Biochemist: The target is a UspA domain protein, with this sequence: MQNILVGYDGSPSARHAVTFAVDLARRFDARLHVLVVARAPDWGAIELERREMVDYELRHANEVLDEVKARLASSNEYPAFDLVIGQPAKEIVLYAEQHDIDHLVVGHRGHTPFDRWLIGSVARQVLAYAPCAVTIVRDPSTMKKRQAKSGQHAADERPLV

The starting minibinder is: MDEDDVEYVVKFSRKSKGRLNFVVFILDKDGKKLKAKEVDNVPLEEVDEKVPEAFEKLEEELQ

A model of the two together, with the target as the first chain:
Amino acid sequence: MQNILVGYDGSPSARHAVTFAVDLARRFDARLHVLVVARAPDWGAIELERREMVDYELRHANEVLDEVKARLASSNEYPAFDLVIGQPAKEIVLYAEQHDIDHLVVGHRGHTPFDRWLIGSVARQVLAYAPCAVTIVRDPSTMKKRQAKSGQHAADERPLV
Amino acid sequence: MDEDDVEYVVKFSRKSKGRLNFVVFILDKDGKKLKAKEVDNVPLEEVDEKVPEAFEKLEEELQ
Repeated sequence: MQNILVGYDGSPSARHAVTFAVDLARRFDARLHVLVVARAPDWGAIELERREMVDYELRHANEVLDEVKARLASSNEYPAFDLVIGQPAKEIVLYAEQHDIDHLVVGHRGHTPFDRWLIGSVARQVLAYAPCAVTIVRDPSTMKKRQAKSGQHAADERPLV
Repeated sequence: MDEDDVEYVVKFSRKSKGRLNFVVFILDKDGKKLKAKEVDNVPLEEVDEKVPEAFEKLEEELQ
């Protein structure tokens, strides 16, 4: 294992995935790559609305990139950071092909014990086309921290979103 | 060993078009493998069913 890629979108699941990937890179003396994808619009919107949406997505993606750079600055890892515009799964697969990535790390979403491994559409597309092994890690915060909470409080009965 | 002190991880590798092998892991807080289970030749569309099943089986083996 020499080149590890993690996709990052600023979500709690992606933050956990980056933490796992940093540890994995250190343990295997591998190079870590962090890719942020500014999502391109894929609809029939008029040109003005599309441009405004791209500007928003690019601004947001740059904020996400700056955040992860700052968070990893103290890790003694020297990650390659990159930001691209496009469809997340496609850009992740293309990056993996272009940079000889031999391991992908992605986050997972889920809120129940039986649904905690329900993969999203991006992860499913990555699994279908990735040129290498893919590791999906569970965000402990999405498991409601079973030990710390001792289950769900009755006063905190929120619907799943 | 507490369940909130462990990490649940799944690693996929492609077997053929539309089919995957995967390994489910339970790791300790230091990343050491406590238990693992390999599942061979799974259709991509069955991953959301087969991965939780494999973890459930693996948790029973830790008891």

Structural biologist: Every structure and outcome here is a computed prediction, and none has been confirmed by experiment.

Biochemist: The first step is R14→L + D48→N, in the binder's first strand and its helix. How does it fare?

Structural biologist: It ranks worse than the starting design, which remains the parent. Leucine gives up R14's hydrogen bonds to the backbone of target A128 and A130. Asparagine keeps D48's hydrogen bond to the backbone of target I119 but, being uncharged, loses the salt bridge to target R124. Either could be responsible.

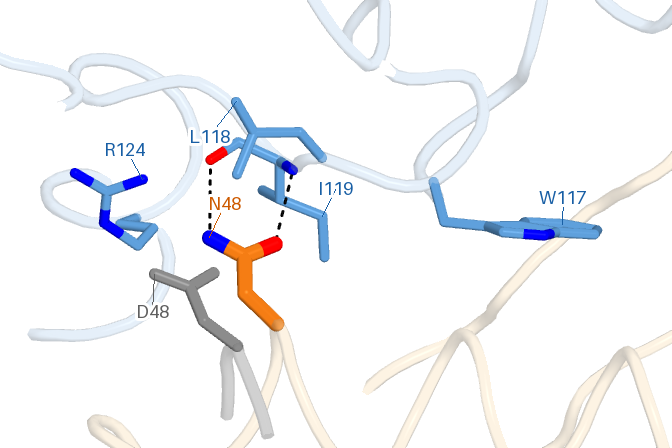
D48→N near target L118, I119 and R124, with the old side chain gray, the new one orange and target residues blue. Throughout, dashed lines are the polar contacts of just the one model drawn; the description keeps to bonds found in a majority of the models.

Biochemist: What about V9→R, in the first strand?

Structural biologist: The predicted effect is negative. Valine rests against target F20, whereas the arginine variant has no reliable placement. A long, charged side chain probably suits that aromatic surface poorly.

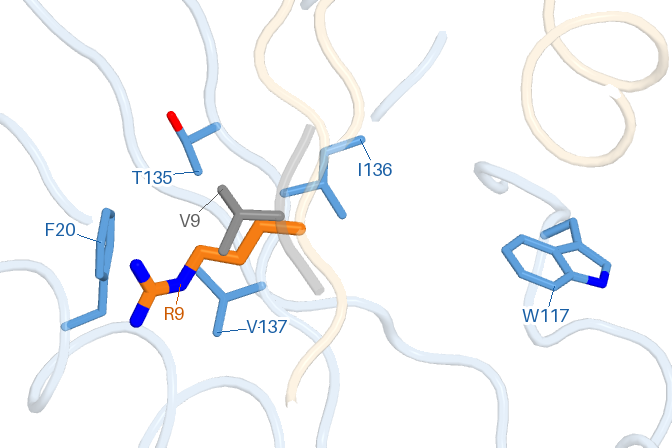
V9→R with target F20, T135 and V137.

Biochemist: And F12→Y, further along that strand?

Structural biologist: That is a large predicted loss. F12 packs against target L127 and I136 while its backbone pairs with target V134. With tyrosine, the binding mode becomes uncertain, perhaps because the added hydroxyl lacks room or a partner among those hydrophobic residues.

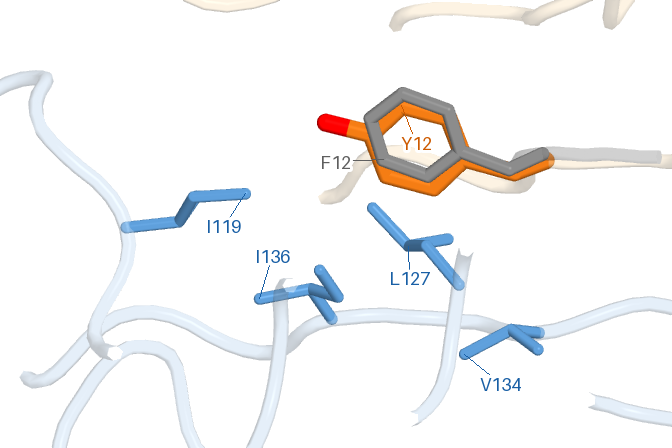
F12→Y beside target L127, V134 and I136.

Biochemist: What does D30→S do in its loop?

Structural biologist: It ranks level with the parent and is not kept. Both residues hydrogen-bond to target R27 through their backbone, which may explain why the side chain matters little.

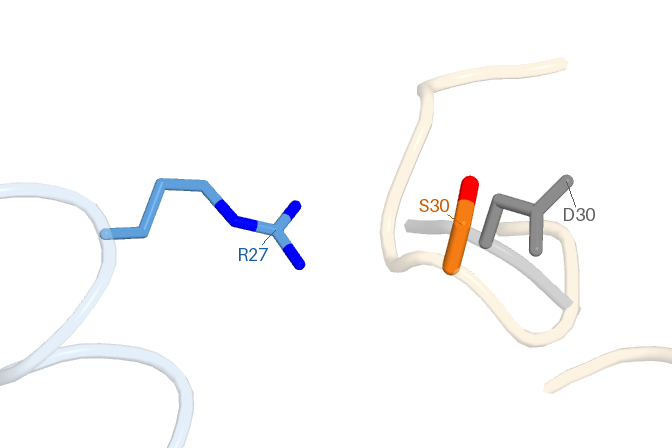
D30→S next to target R27.

Biochemist: Next is V51→F, in the helix.

Structural biologist: It is predicted to impair binding severely. Valine sits against target W117, and with phenylalanine the complex cannot be modelled confidently. The ring is presumably too bulky for that space.

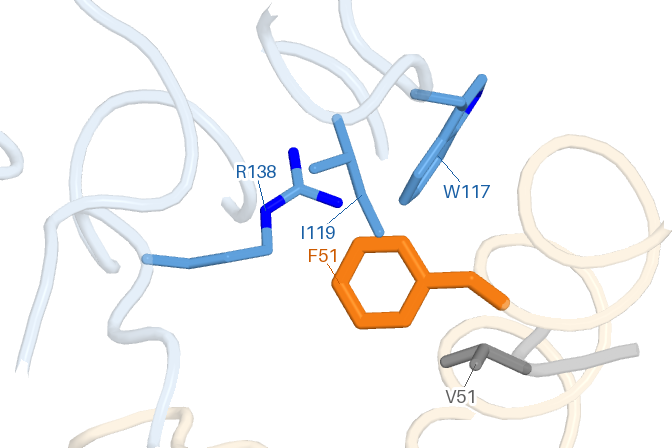
V51→F near target W117 and I119.

Biochemist: How about V10→I + F12→M?

Structural biologist: The pair ranks far worse, with no trustworthy arrangement on the target. In the parent, both strand residues pair with the target's backbone and touch its I136. The replacements are still hydrophobic, so shape seems to matter, though neither can be blamed individually.

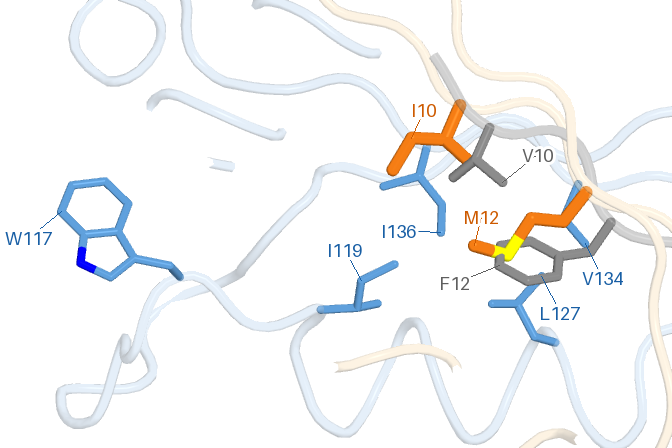
V10→I + F12→M with target L127, V134 and I136.

Biochemist: What happens with D48→M?

Structural biologist: The predicted effect is strongly negative, and the binder's position becomes unclear. Methionine lacks the carboxylate that lets aspartate engage both target R124 and the backbone of target I119, a likely cause.

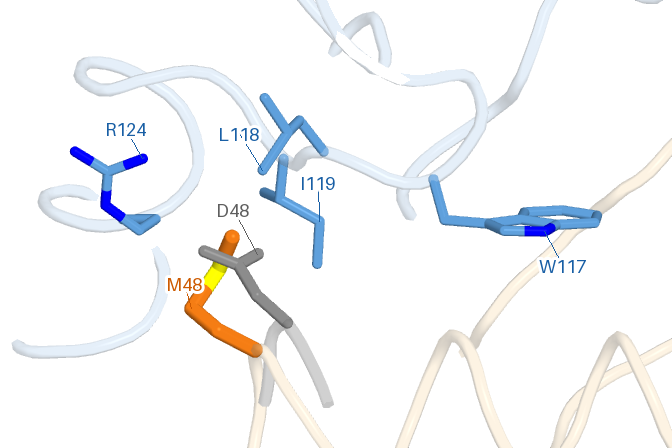
D48→M near target L118, I119 and R124.

Biochemist: And Y8→R + P52→A, in the strand and helix?

Structural biologist: The prediction is essentially unchanged, so the parent stays. Tyrosine lies against target M143, while arginine packs on target R138 and pairs with its backbone. Alanine touches target W117 as proline does. Binder D4 gains a salt bridge to target K144, but binder V10 and L44 lose packing on target I136 and L127, so the changes may offset one another.

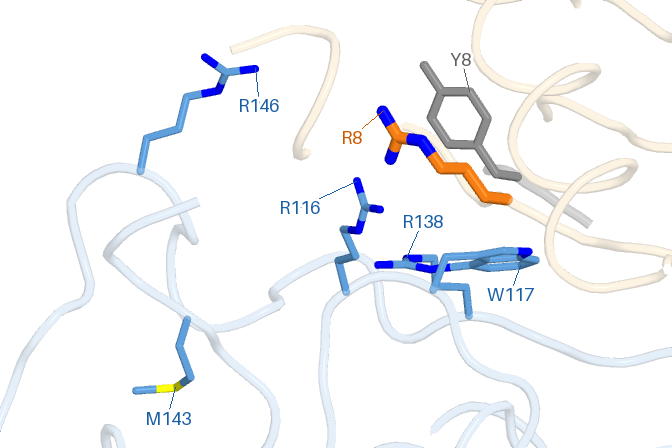
Y8→R with target W117, R138 and M143.

Biochemist: What does D48→V give?

Structural biologist: A large predicted loss, with no dependable model of the complex. Valine can form neither of aspartate's polar interactions. Both hydrophobic replacements fare worse than the variant containing asparagine, which suggests that hydrogen bonding to the backbone of target I119 matters.

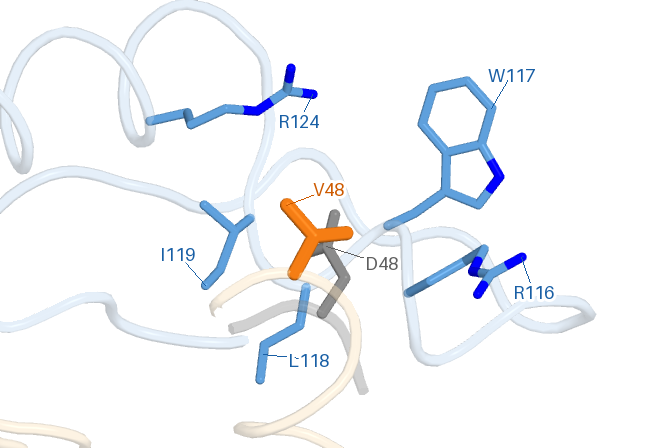
D48→V beside target L118, I119 and R124.

Biochemist: Now Y8→D + L44→W, in the strand and helix.

Structural biologist: Together they are predicted to impair binding. Aspartate keeps tyrosine's contact with target M143 and adds packing and backbone pairing with target R138. Tryptophan covers target R124, L127 and A128, just as leucine does. These contacts do not explain the loss.

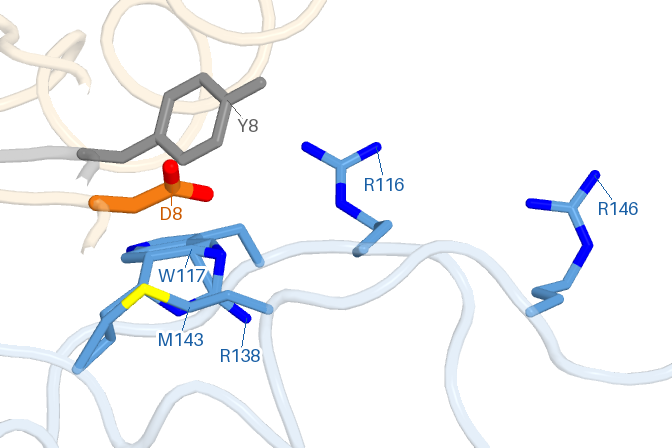
Y8→D with target R138, M143 and R146.

Biochemist: What about K11→T, in the first strand?

Structural biologist: It is a predicted gain, and this design becomes the parent. Lysine leans on target H103, whereas threonine hydrogen-bonds to target T135. Its short, branched side chain also favors strand geometry, so it may both steady the strand and link it to the target's.

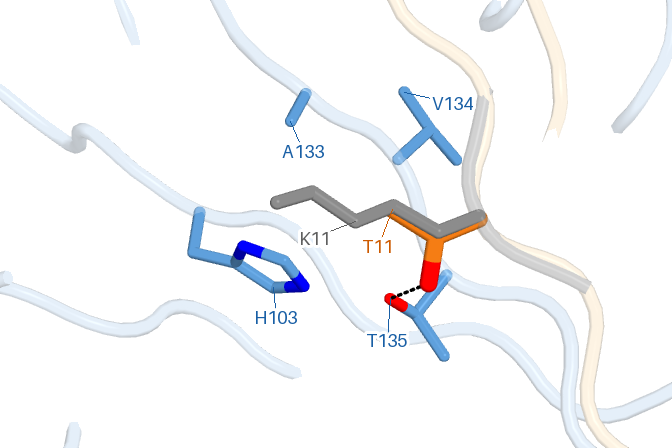
K11→T near target H103 and T135.

Biochemist: From there, how does Y8→E + T11→Q do?

Structural biologist: It ranks worse than the new parent. Glutamate retains tyrosine's backbone pairing with target R138, hydrogen-bonds to target W117 and touches target M143. Glutamine trades the hydrogen bond to target T135 for contact with target H103, much like the original lysine. That reversal could explain the drop, but the two mutations are not separated.

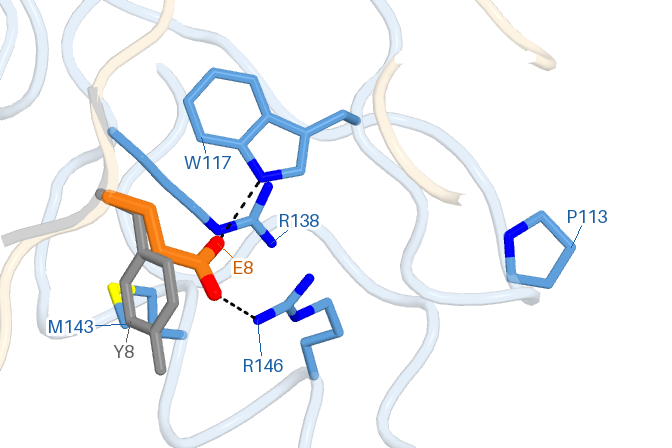
Y8→E with target W117, R138 and M143.

Biochemist: And E3→Q + G31→S, both in loops?

Structural biologist: The predicted effect is neutral, and neither is kept. E3 has no stable target contact in this parent, and glutamine only grazes target M143 and Q147. Serine loses glycine's faint contact with target R27. Both positions look peripheral.

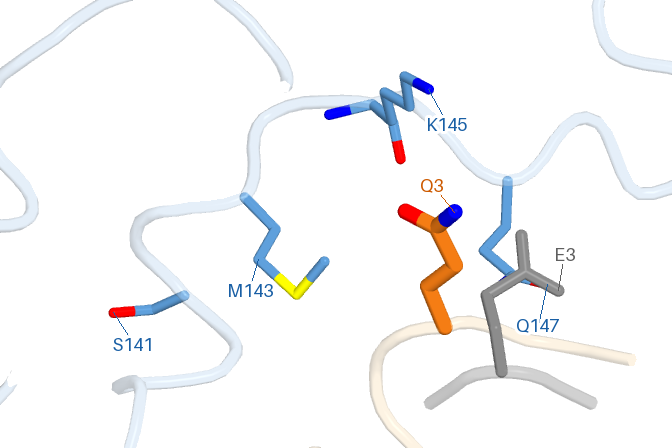
E3→Q near target M143 and Q147.

Biochemist: What does D4→E do, near the binder's N-terminus?

Structural biologist: It ranks about the same, leaving the parent in place. Aspartate has no lasting contact here. The longer glutamate reaches target K144, but that loop contact apparently adds little.

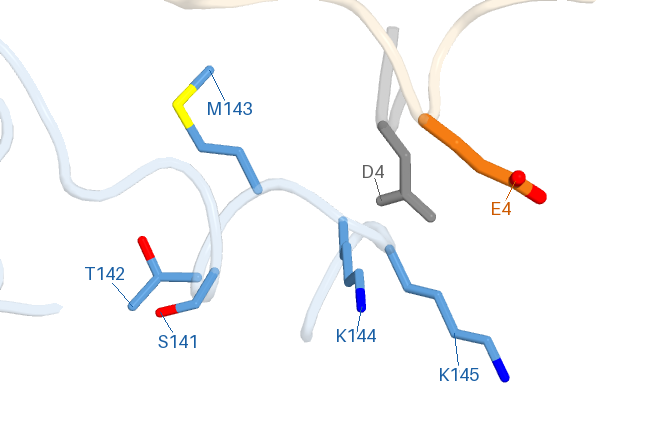
D4→E beside target M143, K144 and K145.

Biochemist: How about L44→F, in the helix?

Structural biologist: There is no appreciable predicted gain or loss, and leucine stays. Phenylalanine keeps the packing on target L127 and A128 and extends it to target R124. However, binder V47 and D48 lose their contacts with target I119, which may cancel any benefit.

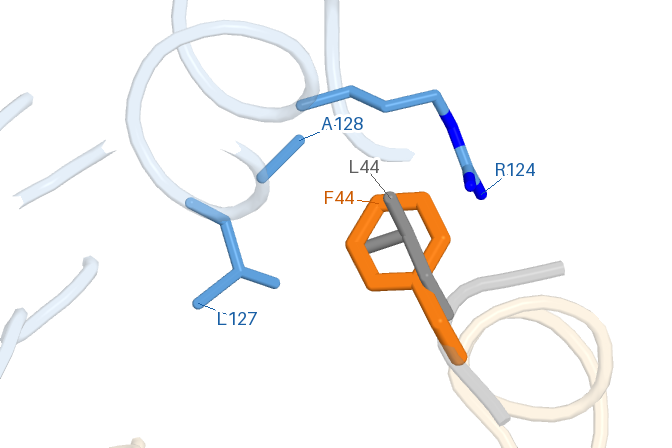
L44→F with target R124, L127 and A128.

Biochemist: What about E7→I, in the first strand?

Structural biologist: It ties with the parent, so it is not adopted. Glutamate hydrogen-bonds to target H16, while isoleucine only brushes target H16, V137 and R138. The binder shifts: its V47 moves from target I119 to L127, its D48 loses the hydrogen bond to target I119, and its E59 gains a salt bridge to target R116. The exchange seems roughly even.

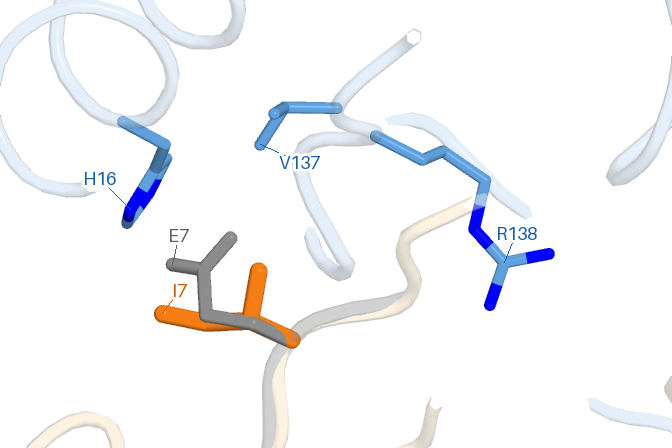
E7→I near target H16, V137 and R138, with the old binder laid onto the new pose.

Biochemist: And D4→E + E7→I together?

Structural biologist: The combination is predicted to improve binding and becomes the parent. Isoleucine gives up glutamate's hydrogen bond to target H16 and packs on target P140, a fitting nonpolar partner. E4 lightly touches target S141 through M143, where aspartate has no firm contact. Binder V6 now pairs with the backbone of target S141, and binder V6 and E59 both pack on target M143. Neither mutation helps alone, so the gain seems to need both, perhaps to extend the strand pairing along this target loop.

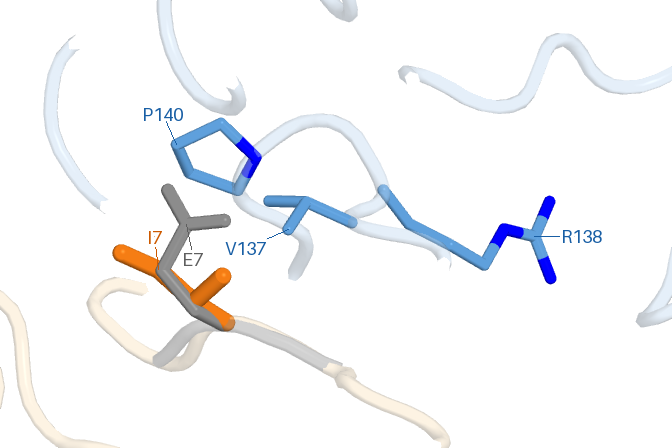
E7→I with target V137, R138 and P140, with the old binder laid onto the new pose.

Biochemist: Which design is best overall?

Structural biologist: The one carrying D4→E + E7→I + K11→T. It ranks far better than the start, has a confidently predicted interface, and reads: MDEEDVIYVVTFSRKSKGRLNFVVFILDKDGKKLKAKEVDNVPLEEVDEKVPEAFEKLEEELQ

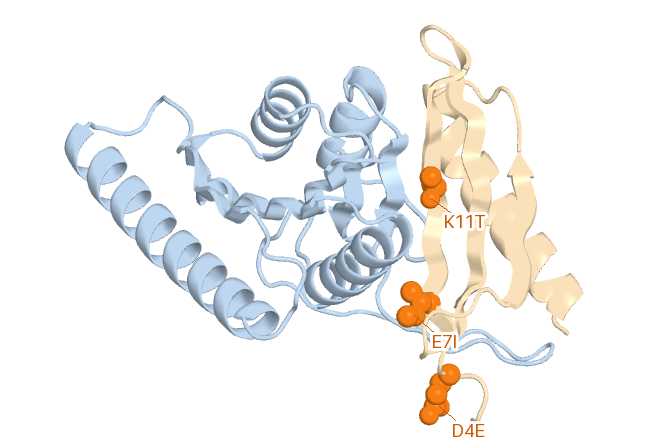
The final complex, with the target pale blue, the binder pale orange and the side chains that differ from the start as orange spheres.

Biochemist: So what does this target want from a binder?

Structural biologist: The predictions favor a strand whose backbone pairs with the target's, joining binder positions 6, 8, 10 and 12 to target S141, R138, I136 and V134. Along it, they favor valine at 9 against target F20, threonine at 11 for target T135, and phenylalanine at 12 against target L127 and I136. Isoleucine at 7 helps when accompanied by glutamate at 4. Binder R14 bonds to the target's backbone, though its contribution is not isolated.

On the binder's helix, they favor aspartate at 48 for target I119 and R124, a compact residue at 51, and leucine or phenylalanine at 44 over target L127 and A128. They disfavor arginine at 9, tyrosine at 12, a bulky ring at 51 and hydrophobic residues at 48. Binder loop positions 3, 30 and 31 tolerate the mutations tried, with no predicted benefit.